Q: One arginine of the target, elongation factor P from Erythrobacteraceae, meets a nanobody with a salt bridge, hydrogen bonds and close packing all at once. Here are the starting sequences.

Target: MAMLYIAGMTVRAFASILALCASFLPSASPVAAHDIGVVPQGRYQCALPGDAEGRAYVAMPDLSFRISSASRYSHVSGKGIYLFEGDTLVFTRGPLKDMRLRRIPGGLFQQVKSDGTLGRVRCNRIAR

Nanobody binder: QVQLQESGGGLVQPGGSLRLSCAASGDINSFYEMGWYRQAPGHQRELVAVKLSERNTYYTESVKGRFTISRDNARKMVYLQMNSLKPEDTAVYYCNAHKYPKDPTTGRVSNYWGQGTQVTVSS

Computed backbone of the complex, before any changes:
Amino acid sequence: MAMLYIAGMTVRAFASILALCASFLPSASPVAAHDIGVVPQGRYQCALPGDAEGRAYVAMPDLSFRISSASRYSHVSGKGIYLFEGDTLVFTRGPLKDMRLRRIPGGLFQQVKSDGTLGRVRCNRIAR
Amino acid sequence: QVQLQESGGGLVQPGGSLRLSCAASGDINSFYEMGWYRQAPGHQRELVAVKLSERNTYYTESVKGRFTISRDNARKMVYLQMNSLKPEDTAVYYCNAHKYPKDPTTGRVSNYWGQGTQVTVSS
């Protein structure tokens, strides 16, 4: 009984993990996740956007980058590697190493701090 | 809550130097973006410098090469070293600390300002 239940729990846990993954993966839309599971290629401009507190729009060219493939990016200071998982873009190598961006509505990316809070910097694709 | 207190302002001749300090207290940590703004009479407040992360710093064009922002997270201090001061740098300088929440739809932006310190560059 205990051995069969443990085996059944292992199978159910594995099936639950698969079902959970399938549940979350369908919410990410299988077509969108499989066919466009990378950041659209092109140039991205990063900036501090203006807001109601009187802060002016401020371009941040030192944070700007080009997505050149499913895993590679370039920057004025060199080239590097990124990972895009779910809605989070993480630069894992190169000049922007450790910068994190979250995809938000409107085709924008917003900086994410390591505690999960957002930063003020937003990046948007300005050219192919 | 967070409190910010600036110090180090004053009167200085053109070409001179000042170092502004901002002491932070309260519920603040290294994930706040901290910086300096300034406002001259009759003008809108403008960003001078901000530490976006340990490695990412922004300076407005008019101060690049003359001003240096630095941050000491252990002491909860932010500094602005101002060299080669010009009359155009005359303003009240404000310390700012800003943080978005994890979930912007349910959380609140944390945005704190100091009371300001006057910098006057005049012969």

How does the binder sit?

A: That arginine is target R120, surrounded by binder E33, Y37, H98 and Y100. CDR2 lies over target V58, M60 and L63, while CDR3 follows target G116 to R120. Numbering is sequential along each chain, with no antibody scheme. All structures and binding outcomes here come from computation, not experiment. Each step modifies the parent, the best design so far.

Q: Are L52F and Y58K, both in CDR2, tolerated without loss of affinity?

A: No, predicted affinity falls, and the starting design remains the parent. L52 rests on target M60 and V121, and Y58 on V58 and M60. The variant has no reliable pose. Extra bulk or a charge may suit this nonpolar patch poorly, but neither swap can be blamed individually.

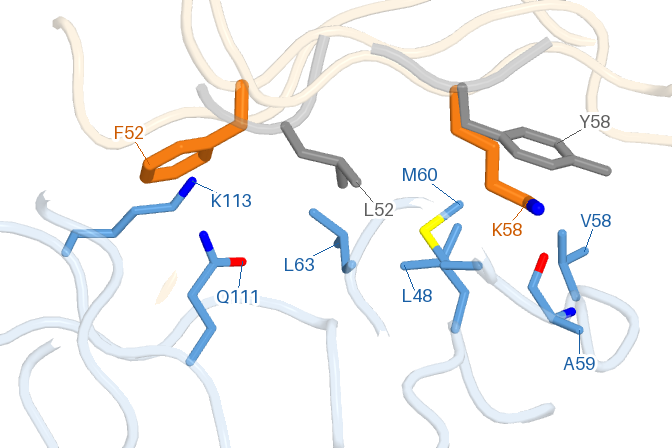
L52F and Y58K overlaid on the parent's pose near target V58 and M60, with old side chains gray, new ones orange and target residues blue. Here and below, any dashes link polar atoms that lie close in one sampled model; the text follows the consensus of the predictions, so the two can differ.

Q: Is F31L with Y100R an upgrade or a downgrade?

A: A predicted downgrade. In CDR1, F31 lies against target S114 and D115; in CDR3, Y100 covers L118, G119 and R120. The variant cannot be placed with confidence. An arginine beside target R120 might be repelled, though losing the F31 ring could also matter.

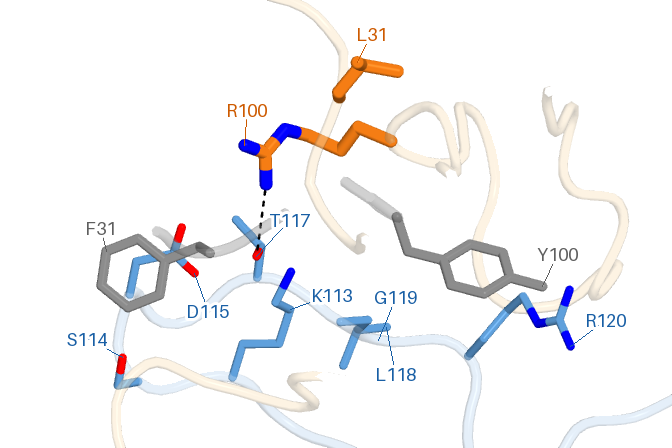
Y100R and F31L near target S114, D115, L118 and R120.

Q: Which way does binding move with L52E and N111I?

A: Downward, in the prediction. L52's nonpolar seat is offered an acid, while CDR3 position 111 gives up the amide that hydrogen-bonds to target E53. Either could hurt, and no dependable pose emerges to tell them apart.

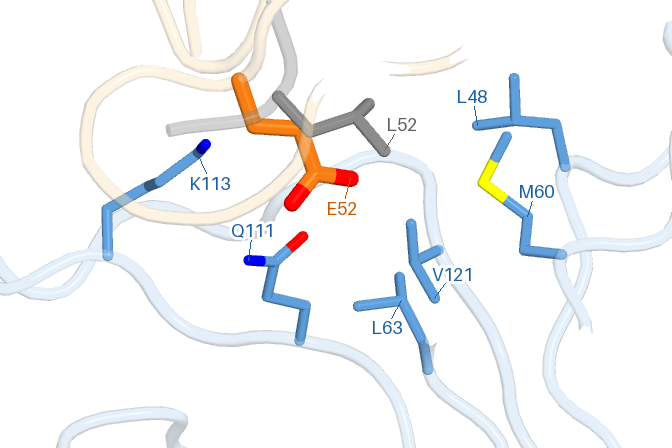
L52E overlaid on the parent's pose near target M60 and V121.

Q: Does the interface tolerate N56F in CDR2?

A: Yes, and predicted affinity improves greatly. N56 reaches only target L63, whereas the ring contacts L63, L96 and M99, probably burying greasy surface that a small amide cannot cover. Binder L52 also gains a backbone hydrogen bond to target Q111, although binder E33 loses its salt bridge to K113. This variant becomes the parent.

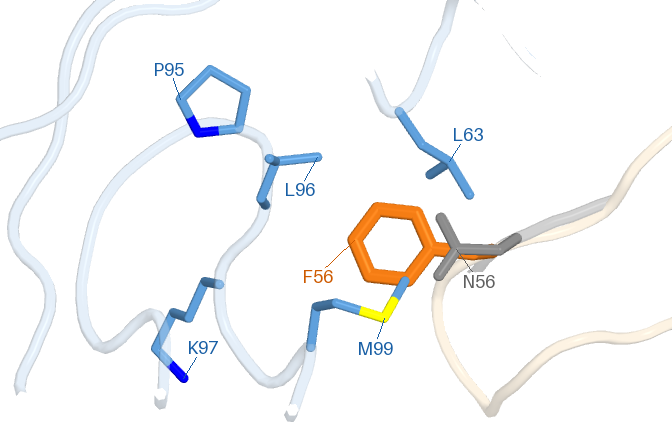
N56F among target L63, L96 and M99.

Q: Is Y32F in CDR1 a step up or down?

A: Neither; the predicted move is sideways. Both rings only graze target K113, so the hydroxyl seems to contribute little. The parent keeps Y32.

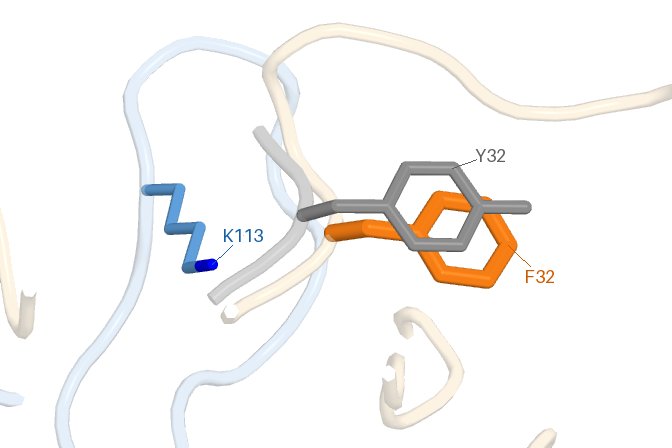
Y32F beside target K113.

Q: In which direction do S53T and K99E take binding?

A: Predicted binding deteriorates, so both are dropped. In CDR2, T53 brushes target M99 as well as the Q111 that serine skims. In CDR3, E99 gives up lysine's contact with target T117. Binder F56 also slips off M99, and F31 and E33 off K113. The cost could come from either swap.

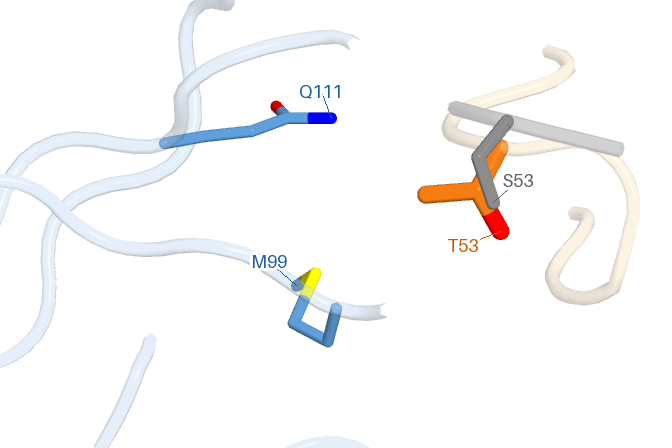
S53T near target M99 and Q111.

Q: Can CDR3 take H98N without losing affinity?

A: Yes, and affinity is even predicted to rise. Histidine hydrogen-bonds to target R55 and presses against both R55 and R120; asparagine hardly reaches either. Binder E33 loses contacts too, so the contacts do not explain the gain. N98 joins F56 in the parent.

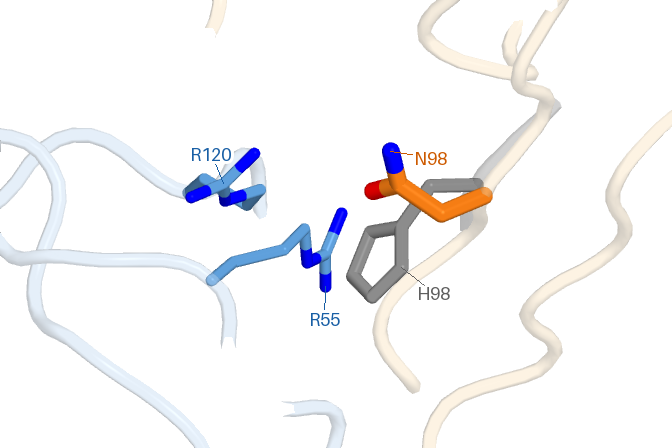
H98N beside target R55 and R120.

Q: Is F56K an upgrade or a downgrade?

A: A large predicted downgrade, so F56 stays. The ring sits against target L63, L96, K97 and M99, while the lysine variant has no trustworthy pose. A positive charge probably fits badly among nonpolar side chains and beside another lysine.

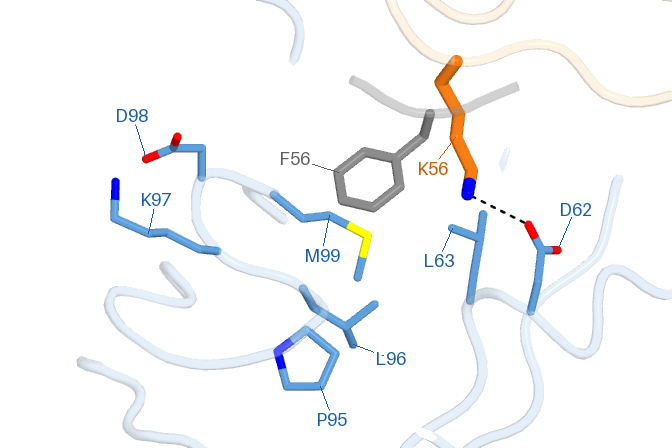
F56K near target L63, L96, K97 and M99.

Q: Does K102N in CDR3 shift binding either way?

A: No clear shift is predicted. Lysine lies along target G116 and T117, while asparagine only skims T117 and L118. Binder P101 loses a backbone hydrogen bond to L118, but Y100 picks up G119. This position appears forgiving, and the parent is unchanged.

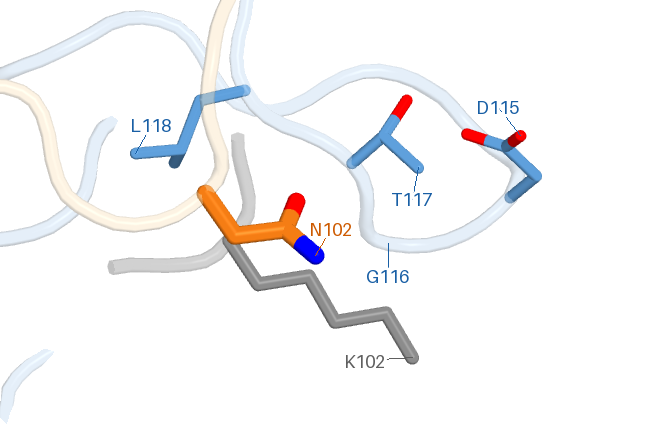
K102N near target G116, T117 and L118.

Q: Is V50I in CDR2 tolerated?

A: No, the prediction is a loss of affinity. Valine just reaches target M60, and isoleucine adds only glancing contact with L48 and R120. Binder E33 trades its salt bridge with R120 for a hydrogen bond to that residue's backbone. The added bulk may nudge the arginine without packing well itself. V50 stays.

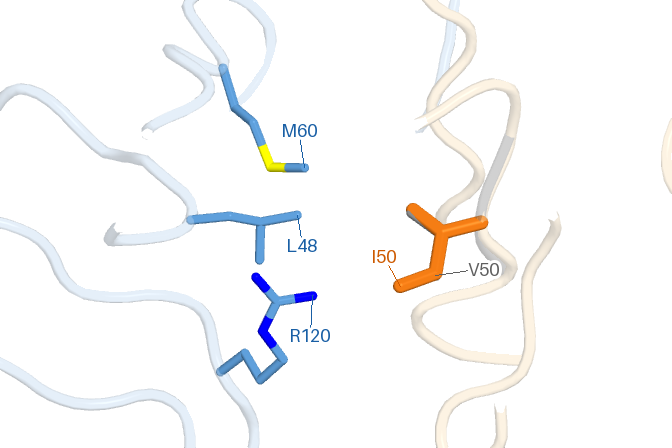
V50I near target L48, M60 and R120, with the old binder overlaid on the new pose.

Q: Is E33D with N111Y a step up or down?

A: A predicted step up. The shorter acid switches its salt bridge from target R120 to K113. At 111, a faint touch on target E53 and R55 becomes a ring settled against D51, E53 and R55. Binder Y37 and N98 also gain hydrogen bonds to that arginine. This step cannot divide the credit, and both swaps enter the parent.

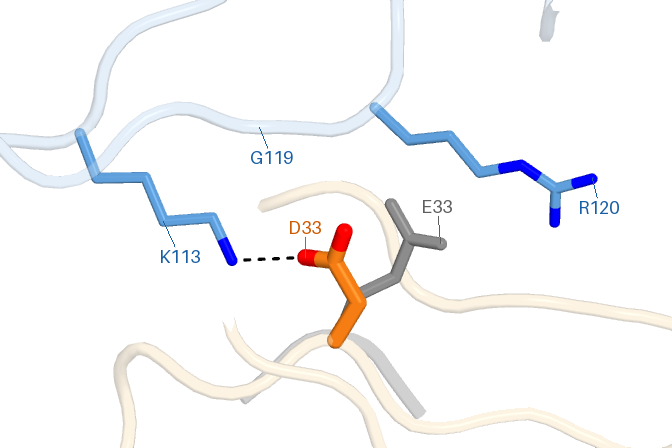
E33D near target K113, G119 and R120.

Q: Which way does Y100I send binding?

A: Downward, by prediction, so Y100 stays. Isoleucine still covers target L118, G119 and R120 but cannot make tyrosine's hydrogen bond to target R55. Binder P101 and K102 also lose backbone hydrogen bonds, to target L118 and R102. A shift in the loop may matter as much as the missing hydroxyl.

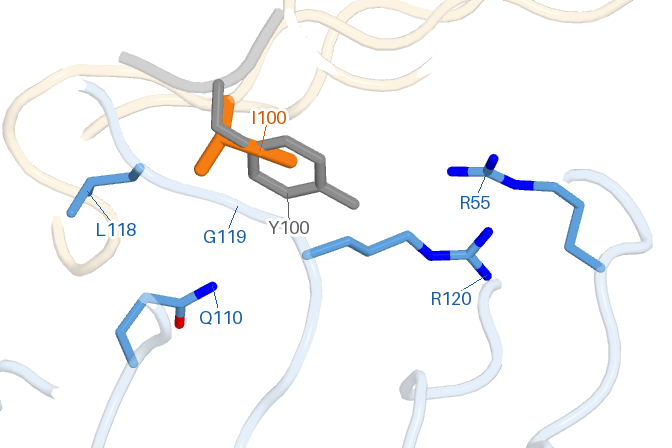
Y100I near target R55, L118, G119 and R120.

Q: Is Y100I tolerated when paired with Y111N?

A: Yes, with predicted affinity about equal to the parent's, which is retained. N111 only grazes target E53 and R55, and binder Y37, N96 and N98 lose their hydrogen bonds to that arginine. I100 keeps L118 and R120 and makes a backbone hydrogen bond to L118. That might compensate, but the contacts do not fully account for the tie.

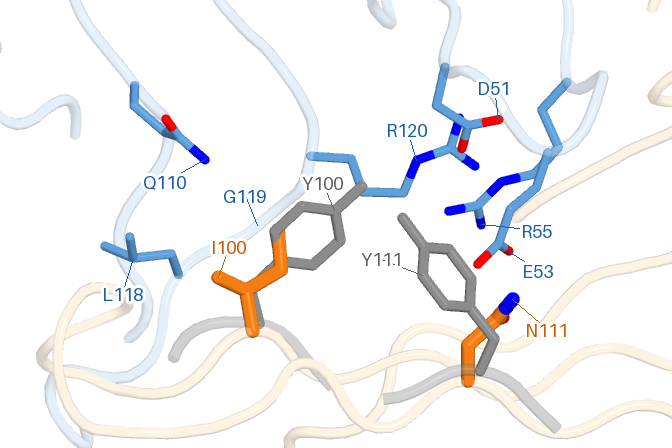
Y100I and Y111N near target E53, R55, L118 and R120.

Q: Is Y111N alone an upgrade or a downgrade?

A: A predicted downgrade. Asparagine keeps target R55 but leaves D51 and E53, and binder Y37, N96 and Y100 stop hydrogen-bonding to the arginine. With Y100 present, the ring at 111 seems to hold target R55 in place for its other partners, so it stays. Since Y100I and Y111N each lose alone yet tie together, their effects do not simply add.

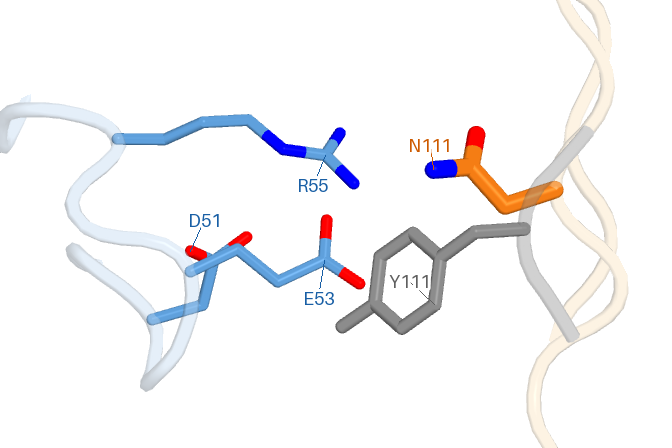
Y111N near target D51, E53 and R55.

Q: Where does binding go with D33E and Y100I?

A: It is predicted to weaken, and neither is kept. The longer acid returns from target K113 to R120, while I100 again lacks the hydrogen bond to target R55. The P101 and K102 backbone bonds disappear as before. Y100I already loses alone, so this says little about which acid is preferable.

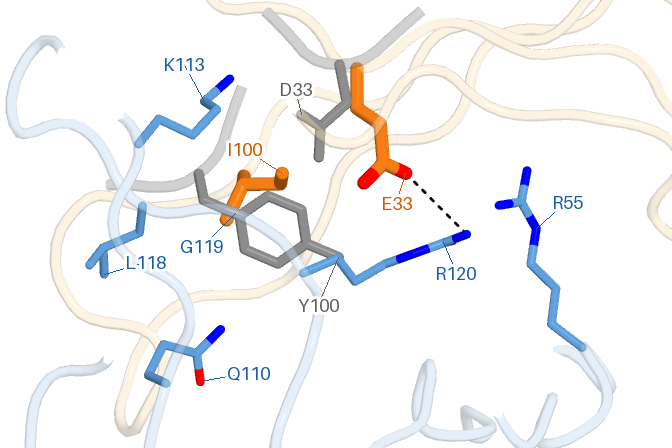
Y100I and D33E near target R55, K113, L118 and R120.

Q: Is Y100G tolerated?

A: No, predicted affinity drops sharply. Glycine makes only slight contact with target L118, G119 and R120, where tyrosine lies snugly, and has no hydroxyl for target R55. Binder Y37 also loses its hydrogen bonds to both arginines. Bulk here probably supports the surrounding contacts, and glycine may loosen the loop.

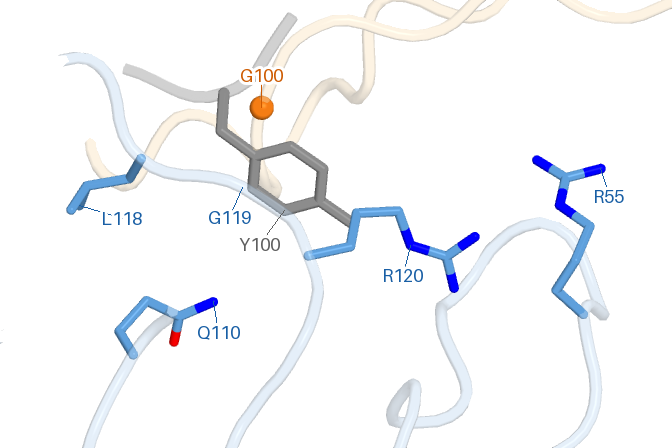
Y100G near target R55, L118, G119 and R120.

Q: Which design comes out best?

A: The one carrying E33D, N56F, H98N and N111Y. It has a confidently modelled interface and is predicted to bind far better than the starting design.

Its sequence: QVQLQESGGGLVQPGGSLRLSCAASGDINSFYDMGWYRQAPGHQRELVAVKLSERFTYYTESVKGRFTISRDNARKMVYLQMNSLKPEDTAVYYCNANKYPKDPTTGRVSYYWGQGTQVTVSS

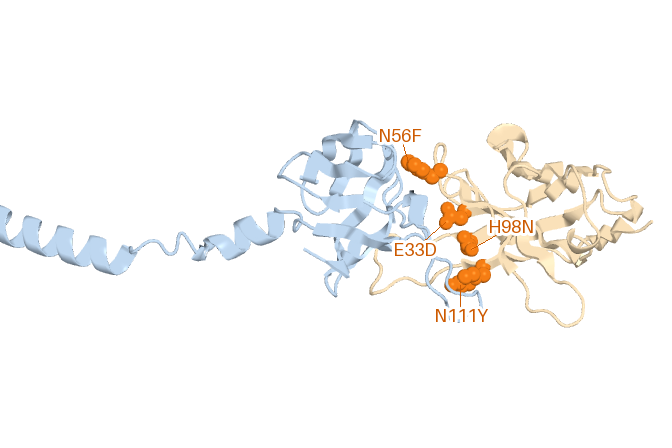
The whole final complex, with the target pale blue, the binder pale orange and side chains that differ from the start as orange spheres.

Q: What does this target want from a binder?

A: The predictions favor a large hydrophobic side chain at binder position 56, against target L63, L96 and M99, with L52 and Y58 covering the neighboring patch around M60. They favor bulk at 100, over target L118 to R120, and tyrosines at 100 and 111 together. Target R55 is then enclosed by hydrogen bonds from binder Y37, N96, N98 and Y100, with Y111 packed alongside. Asparagine is preferred to histidine at 98. An acid at 33 pairs with target K113 or R120, though aspartate's own benefit is unresolved.

The predictions most strongly disfavor lysine at 56 and glycine at 100, and also count against isoleucine at 50 or replacing just one of those two tyrosines. Charges at 52 and 58, arginine at 100 and glutamate at 99 are suspect, but appear only alongside other swaps. Positions 32 and 102 accept the swaps tried with little predicted change.